Biochemist: The target is a PIN domain-containing protein, and the binder is a nanobody.
Target sequence: MRTIFIDTWGWINLFNRQECHHQQVSQIYQDIRNTHGTIITTDYVLDEVYTLLFKRVPFETAQKALEAISEAIERGYVSVIWMTPERFEATQELRRKFHDKPNISFTDLSSMVVMRELGISEILTGDAHFTHVGMGFVLLP
Starting nanobody: QVQLVESGGGLVQAGGSLRLSCAASGFTLSKANNYWYRQAPGKEREWVAAIAVVDGRIEYADSVKGRFTISRDNAKNTVYLQMNSLKPEDTAVYYCYVNGWYDYWGQGTQVTVSA

Modelled complex:
């Protein structure tokens, strides 16, 4: 079953048509949806997405994006992975492991924890940090 | 309260069979992706089988394909893993997992396959 992770960058490029990668990201998203693949994200990622959308696009556009995410979850195309104390502790451990890479955000580290837990290698992101950690992640596009 | 309760694990000789059950309460299994994962001692947890919520598509890890069968009884809100032709390398704790809006792990059931 094809499963991909979508981070903040991926969601923003999907919902804001003014982003330079919008077309590329939209095609990847449509391909996953058309082949009935599974999309994984986290509450930490959605926190960032919802914050940024309301800053960058008109209210009505941002509201439609929230509704689209909610509908995708209800239909089963998108799954939200919630940061539990256990996942939070694993994220702290990963922070210590990569103490030499302080520019990797805690949210990115939490995404790496979830991807490892679920065995997901593909991520829709523009952030090369995911390739710098030696955990077998593959960037899309 | 959401709960996933696995059962049916145990000790079996190589070549034998076991059927694992995962009974869900507090939500409807058919509205989530249903998975079996396993974790052998000293190894990372690995995916074994899934039923996708979108189209009910069933998929297996290559290591179990042809030997294991995942199924779901919606009336009992229970997902099963039928494991045939068991090998010592199938020895692991087997976990039921669901995701969608909820994401929950069961507590696991031990399967031990003796030579």
């Amino acid at each position: 079953m094809r499963t991909i992770f979508i981070d903040t960058w991926g969601w923003i490029n999907l919902f804001n048509r003014q982003e330079c990668h919008h077309q590329q990201v939209s095609q990847i998203y449509q391909d996953i949806r058309n082949t009935h693949g599974t999309i994984i994200t986290t509450d930490y990622v959605l926190d960032e997405v919802y914050t940024l959308l309301f800053k960058r696009v008109p209210f009505e556009t941002a509201q439609k994006a929230l509704e689209a995410i909610s509908e995708a979850i209800e239909r089963g195309y998108v799954s939200v992975i919630w940061m539990t104390p256990e996942r939070f502790e694993a994220t702290q451990e990963l922070r210590r492991k990569f103490h030499d890479k302080p520019n990797i955000s805690f949210t990115d580290l939490s995404s790496m924890v979830v991807m490892r837990e679920l065995g997901i290698s593909e991520i829709l992101t523009g952030d090369a940090h995911f390739t710098h950690v030696g955990m077998g992640f593959v960037l899309l596009p | 309260q959401v709960q996933l309760v696995e059962s049916g694990g145990g000790l079996v000789q190589a070549g034998g069979s076991l059927r694992l059950s995962c009974a869900a309460s507090g939500f409807t299994l058919s509205k989530a992706n249903n998975y079996w994962y396993r974790q052998a001692p000293g190894k990372e947890r690995e995916w074994v089988a899934a039923i996708a919520v979108v189209d009910g598509r069933i998929e297996y890890a290559d290591s179990v394909k042809g030997r294991f069968t995942i199924s779901r009884d919606n009336a009992k809100n229970t997902v099963y893993l039928q494991m045939n032709s068991l090998k010592p390398e199938d020895t692991a704790v087997y976990y039921c997992y669901v995701n969608g809006w909820y994401d929950y792990w069961g507590q696991g059931t031990q399967v031990t396959v003796s030579a």
Everything discussed here, structures and outcomes alike, comes from computational prediction; no assay has tested any of it. The first mutant combines Y35→L in CDR1, R57→F in CDR2 and Y97→I in CDR3. How does it fare?

Structural biologist: It is strongly disfavored by the calculation, so the starting design remains the reference. There, the binder's Y35 touches the target's M1, R57 uses its side chain to hydrogen-bond the backbone of T35, and Y97 rests against L118. The mutant's pose is too uncertain to read new contacts from. One likely factor is that phenylalanine cannot replace arginine's hydrogen bond, but the three mutations are not separated.

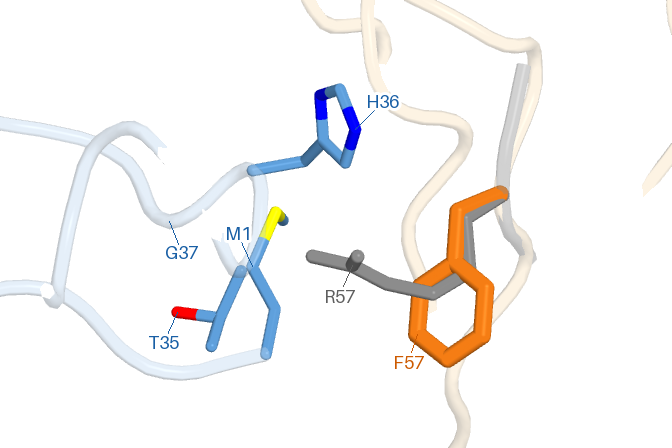
Close-up of R57→F placed on the earlier design's pose, with the old side chain gray, the new one orange and target residues M1, T35, H36 and G37 blue. In every panel, a dashed line is a polar contact in that particular model; a bond that most other predictions lack is treated as absent in the text.

Biochemist: Next, two CDR2 mutations on the starting design: V53→K and G56→D.

Structural biologist: This mutant is strongly favored by the calculation and becomes the new reference, carrying both mutations forward. V53 only touches the target's G76. K53 keeps that contact and adds a side-chain hydrogen bond to the backbone of E74, something valine cannot do. Position 56 has no lasting target contact before or after, so the contacts point to K53, though neither mutation is tested alone. Nearby, W47 gains contact with M1, and D55 exchanges its contact with H36 for a hydrogen bond to it. V54 loses H36 and G76.

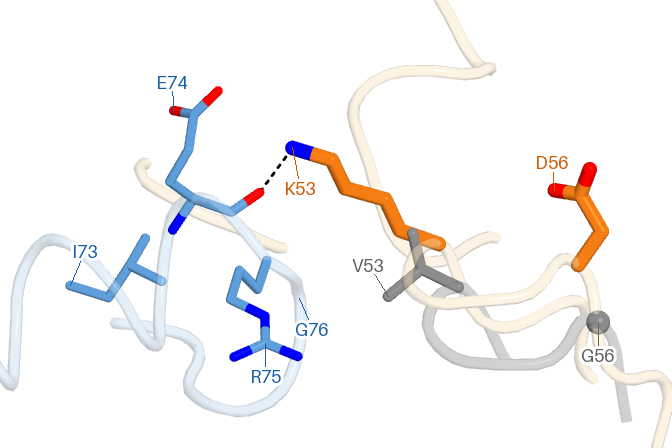
Close-up of V53→K and G56→D, with target residues I73, E74, R75 and G76.

Biochemist: Now two CDR3 mutations, G100→R and D103→E. The second keeps the negative charge.

Structural biologist: The calculation strongly disfavors the pair, and the reference stands. In it, G100 pairs backbone to backbone with the target's V80, while D103 touches I81 and forms a salt bridge with R87, despite having the like-charged E117 close by. No reliable pose emerges for the mutant. Arginine's bulk in place of glycine may be hard to accommodate, but D103→E could also contribute.

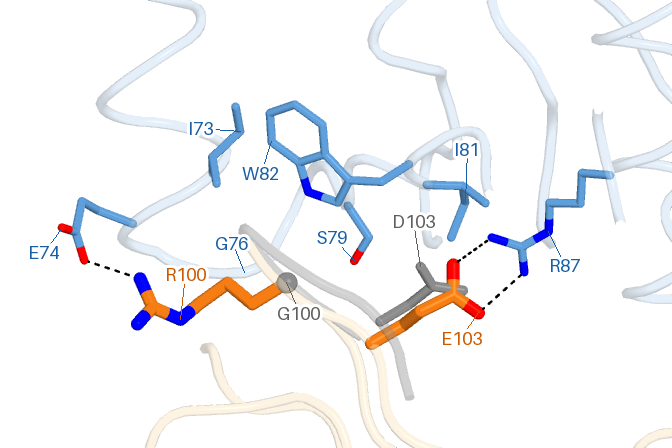
Close-up of G100→R and D103→E, with target residues I73, E74, G76, S79, I81, W82 and R87.

Biochemist: What about Y97→H with Y102→Q, both in CDR3?

Structural biologist: Strongly disfavored again, with no change of reference. Y97 lies against the target's L118 and Y102 against W82. Glutamine gives up the aromatic ring facing W82, a plausible cost. Histidine is still aromatic, but smaller and more polar than tyrosine. The mutant's own contacts can't be trusted, so the shares of blame stay unknown.

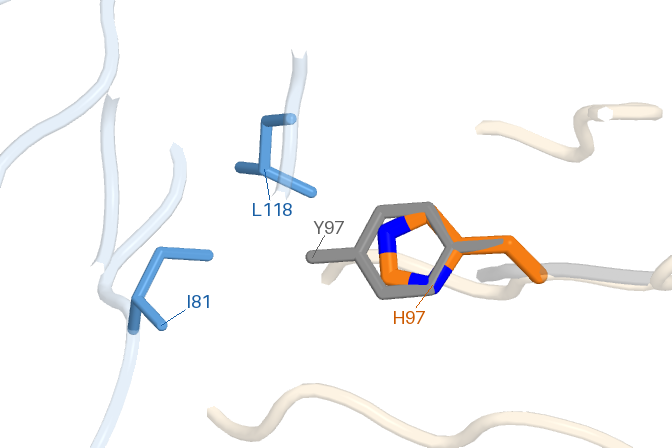
Close-up of Y97→H placed on the earlier design's pose, with target residues I81 and L118.

Biochemist: Y35→F in CDR1 and Y97→L in CDR3 are both milder on paper. Do they pass?

Structural biologist: No, this mutant is also strongly disfavored by the calculation, and the reference is kept. Y35 has only marginal contact with M1 in the reference, whereas Y97 makes a fuller contact with L118. Leucine stays hydrophobic but loses the ring and hydroxyl, which may matter more than the change at 35. The prediction yields no dependable pose to confirm that.

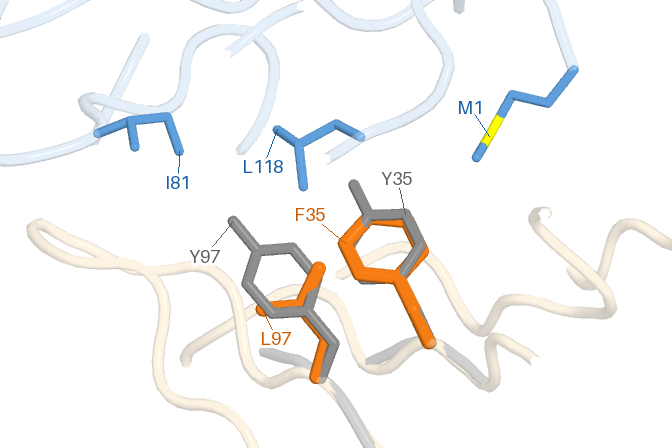
Close-up of Y35→F and Y97→L placed on the earlier design's pose, with target residues M1, I81 and L118.

Biochemist: Then a conservative CDR3 set: Y97→F, Y102→F and D103→E. Rings and charge are all retained.

Structural biologist: Even so, the calculation strongly disfavors it, and the reference is unchanged. The residues replaced are those meeting L118, W82 and the I81–R87 pair. Both phenylalanines lack tyrosine's hydroxyl, so lost polarity is one possible reason. However, the reference shows no side-chain hydrogen bond from either tyrosine to the target, and the contacts leave the size of the penalty unexplained.

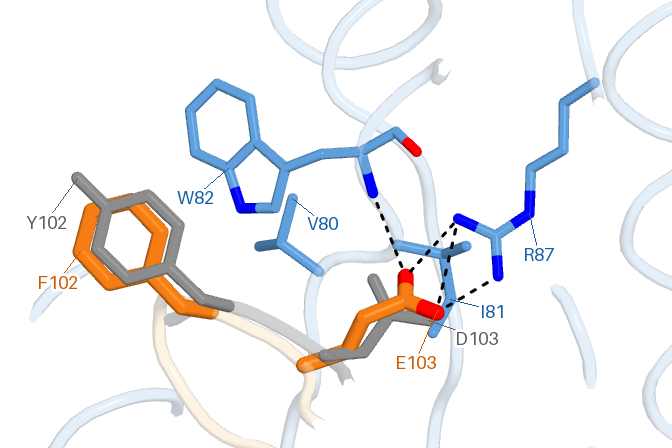
Close-up of Y102→F and D103→E, with target residues V80, I81, W82 and R87.

Biochemist: The next mutant spans two loops: A50→G and R57→E in CDR2, N99→Q in CDR3.

Structural biologist: A strongly disfavored combination; the reference holds. A50 touches M1. R57 contacts H36 and hydrogen-bonds both its side chain and its backbone. N99 hydrogen-bonds S79. R57→E reverses a charge at a busy contact, which may hurt, while N99→Q keeps the amide on a longer chain. With no settled pose, their effects can't be divided.

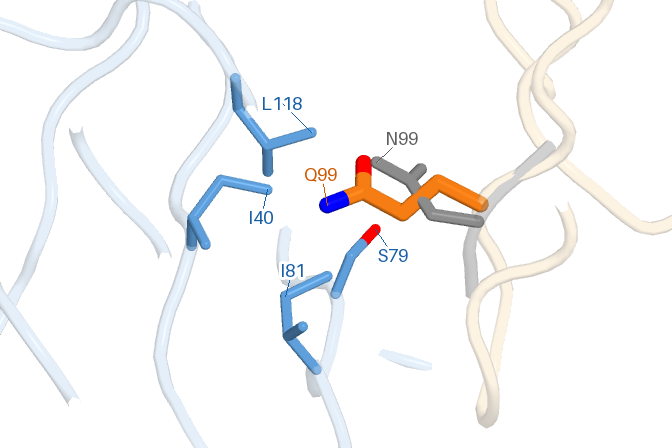
Close-up of N99→Q placed on the earlier design's pose, with target residues I40, S79, I81 and L118.

Biochemist: And E59→W in CDR2, with Y102→E and D103→E in CDR3?

Structural biologist: The calculation comes out strongly against this one too, leaving the reference in place. E59 touches M1 and its side chain hydrogen-bonds that residue's backbone. Y102→E swaps an aromatic ring beside W82 for a negative charge, a poor chemical match. That is a reasonable suspect, though the mutant is not confidently placed and all three mutations arrive together.

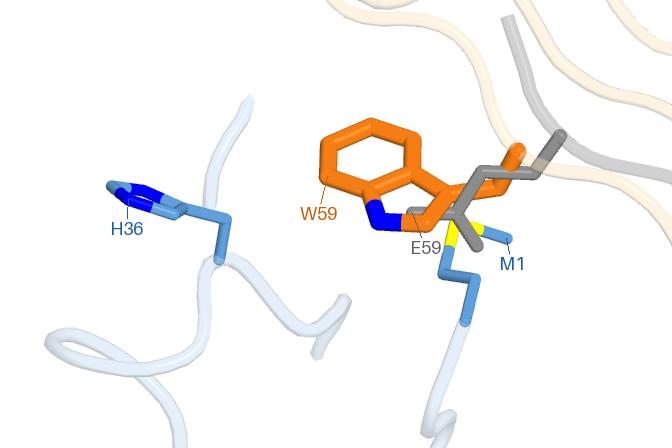
Close-up of E59→W, with target residues M1 and H36.

Biochemist: Y102→W keeps an aromatic ring, and D103→I removes a charge. Together in CDR3?

Structural biologist: Together they are strongly disfavored by the calculation, and the reference remains. Isoleucine could still touch I81, but it cannot form D103's salt bridge with R87. That loss is the simplest explanation. Tryptophan's larger size at 102 may add to it, and the uncertain pose doesn't settle the matter.

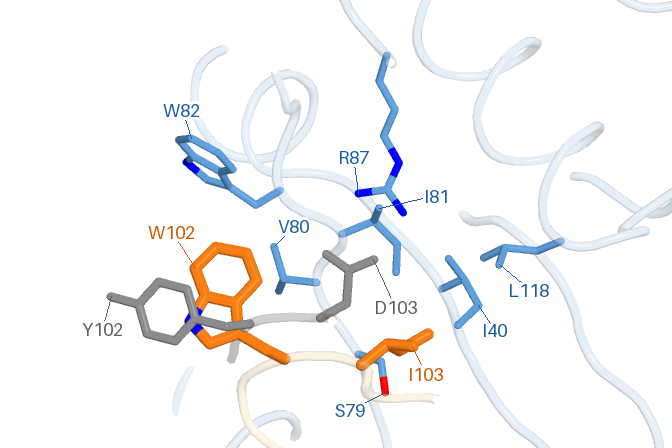
Close-up of Y102→W and D103→I, with target residues I40, S79, V80, I81, W82, R87 and L118.

Biochemist: Now three hydrophobic replacements: Y35→I in CDR1, A52→L in CDR2 and N99→L in CDR3.

Structural biologist: The calculation favors this mutant, plainly though less dramatically than the K53 pair, and it becomes the reference with all three mutations. L52 gains contact with M1, where A52 had none. L99 gives up N99's hydrogen bond to S79 but touches both S79 and I81. I35 is as marginal at M1 as Y35 was. W101 also gains contact with W82. There are losses: N33's hydrogen bond to S79, D55's to H36, and K53's contact with G76. Added hydrophobic contact seems to outweigh them, without showing which mutation matters most.

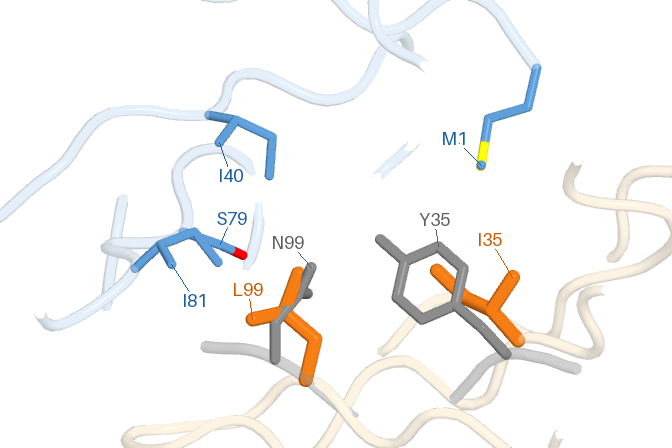
Close-up of Y35→I and N99→L, with target residues M1, I40, S79 and I81.

Biochemist: On that new reference, A50→E in CDR2 and Y97→M in CDR3.

Structural biologist: Strongly disfavored, so neither mutation is kept. A50 now only grazes M1, while Y97 still rests on L118. Methionine is hydrophobic but not aromatic, and glutamate brings a charge to a small, neutral position. Either could be harmful; the unresolved pose doesn't tell us which.

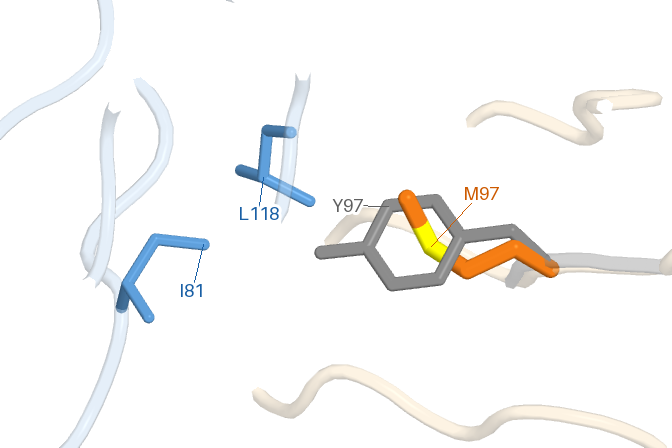
Close-up of Y97→M placed on the earlier design's pose, with target residues I81 and L118.

Biochemist: V54→P in CDR2 with L99→I in CDR3?

Structural biologist: This mutant is disfavored by the calculation, plainly but not severely, and the reference stays. Here the pose is readable. I99 retains L99's contacts with S79 and I81. P54 keeps Y77 but loses G76, and K53 loses its hydrogen bond to E74's backbone. Against that, R57 and E59 gain hydrogen bonds to the backbones of H36 and M1, and D103 touches I81. The contact changes cut both ways and don't fully explain the result.

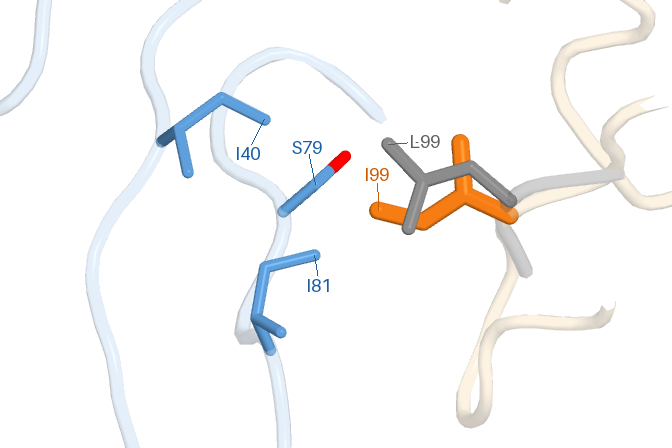
Close-up of L99→I, with target residues I40, S79 and I81.

Biochemist: V54→I in CDR2, and D103→E once more in CDR3?

Structural biologist: The pair is strongly disfavored, and the reference is retained. E103 preserves the salt bridge with R87 and even touches I81, so charge alone is not enough. I54 keeps Y77 but loses G76. Elsewhere, R57 gains a hydrogen bond to T35's backbone, but Y102 leaves W82 and W105 loses both its contact and its hydrogen bond with E117. Glutamate's extra length may disturb these neighbors, though V54→I may share responsibility.

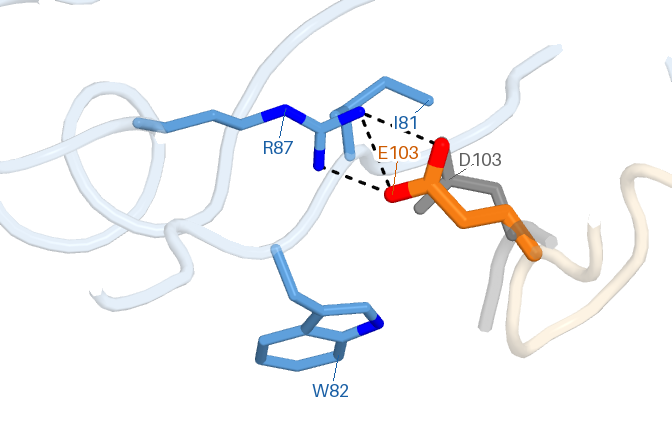
Close-up of D103→E, with target residues I81, W82 and R87.

Biochemist: The next mutant has R57→F in CDR2, plus L99→F and Y102→S in CDR3.

Structural biologist: The calculation strongly disfavors it; the reference carries on. F57 still touches H36. F99 keeps S79 but trades I81 for I40. S102 has only slight contact with V80 and W82, and W101 loses W82 as well. Serine is small and has no ring, which plausibly weakens the aromatic grouping around W82. Gains at I35 with M1, and at K53 with R75 and through a salt bridge to E74, do not compensate.

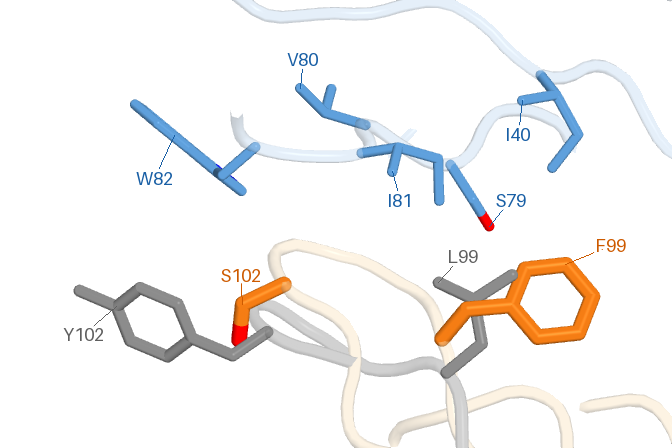
Close-up of L99→F and Y102→S, with target residues I40, S79, V80, I81 and W82.

Biochemist: I35→Y and L52→A restore two starting residues. K53→L joins them.

Structural biologist: That mutant is strongly disfavored, and the reference keeps I35, L52 and K53. Y35 does gain contact with M1, but A52 loses its own. L53 touches G76, yet its side chain cannot make K53's hydrogen bond to E74's backbone. Losing that bond and L52's contact probably outweighs the gain, although the mutations aren't isolated.

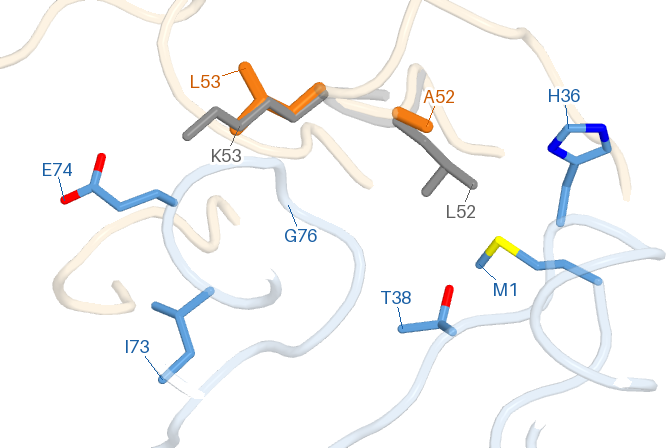
Close-up of L52→A and K53→L, with target residues M1, H36, T38, I73, E74 and G76.

Biochemist: How about N33→T in CDR1, K53→F in CDR2 and L99→I in CDR3?

Structural biologist: Strongly disfavored by the calculation, with the reference unaltered. N33 has only a faint contact with S79, and L99 sits against S79 and I81. Phenylalanine, like leucine before it, cannot supply K53's hydrogen bond, which is the likeliest problem. The pose is too unsure to check.

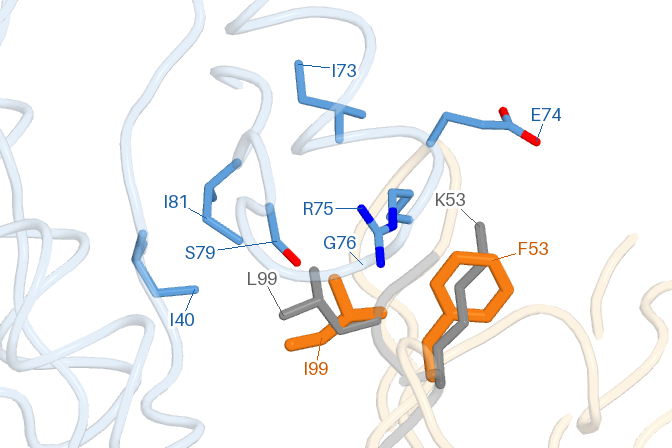
Close-up of K53→F and L99→I placed on the earlier design's pose, with target residues I40, I73, E74, R75, G76, S79 and I81.

Biochemist: And L52→F in CDR2 with Y97→D in CDR3?

Structural biologist: The calculation strongly disfavors this as well, so the reference is not replaced. L52 contacts M1 and Y97 contacts L118. Aspartate puts a charge where an aromatic ring met hydrophobic L118, a likely mismatch. L52→F stays hydrophobic but is bulkier, and its separate effect is unknown.

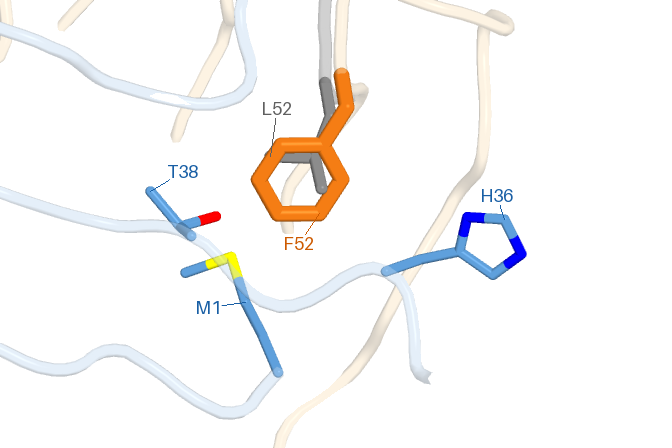
Close-up of L52→F placed on the earlier design's pose, with target residues M1, H36 and T38.

Biochemist: So which design comes out on top overall?

Structural biologist: The one carrying Y35→I, A52→L, V53→K, G56→D and N99→L, which the calculation strongly favors over the start.
Final nanobody: QVQLVESGGGLVQAGGSLRLSCAASGFTLSKANNIWYRQAPGKEREWVAAILKVDDRIEYADSVKGRFTISRDNAKNTVYLQMNSLKPEDTAVYYCYVLGWYDYWGQGTQVTVSA

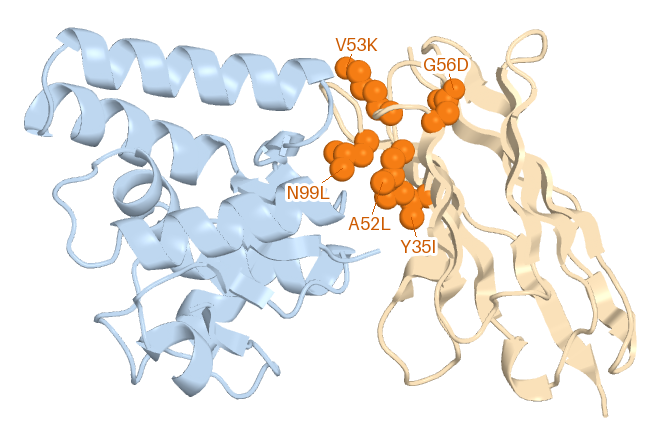
The whole final complex, with the target pale blue, the binder pale orange and the side chains that differ from the start as orange spheres.

Biochemist: What, then, does this target want from a binder?

Structural biologist: The predictions favor a hydrophobic residue of leucine's size at 52, against M1, and a lysine at 53, reaching E74's backbone. Leucine or phenylalanine at 53 appears only in disfavored mutants. At 99, leucine against S79 and I81 does best in the company tested; isoleucine keeps those contacts, but its mutants lose.

In CDR3, the predictions favor keeping Y97 against L118, Y102 against W82, and D103 paired with R87. Every mutant altering any of them is strongly disfavored, even with close relatives, though always alongside other mutations. G100 is best left small, on the evidence of one mixed mutant. In CDR2, R57 near H36 and V54 near G76 and Y77 also look worth keeping, with the same caveat.

What to avoid is losing the aromatic residues near L118 and W82, removing the negative charge facing R87, or assuming that a similar side chain will do. Position 35 is less clear: isoleucine belongs to the best design, yet makes little contact there. D56 is carried along without a visible role.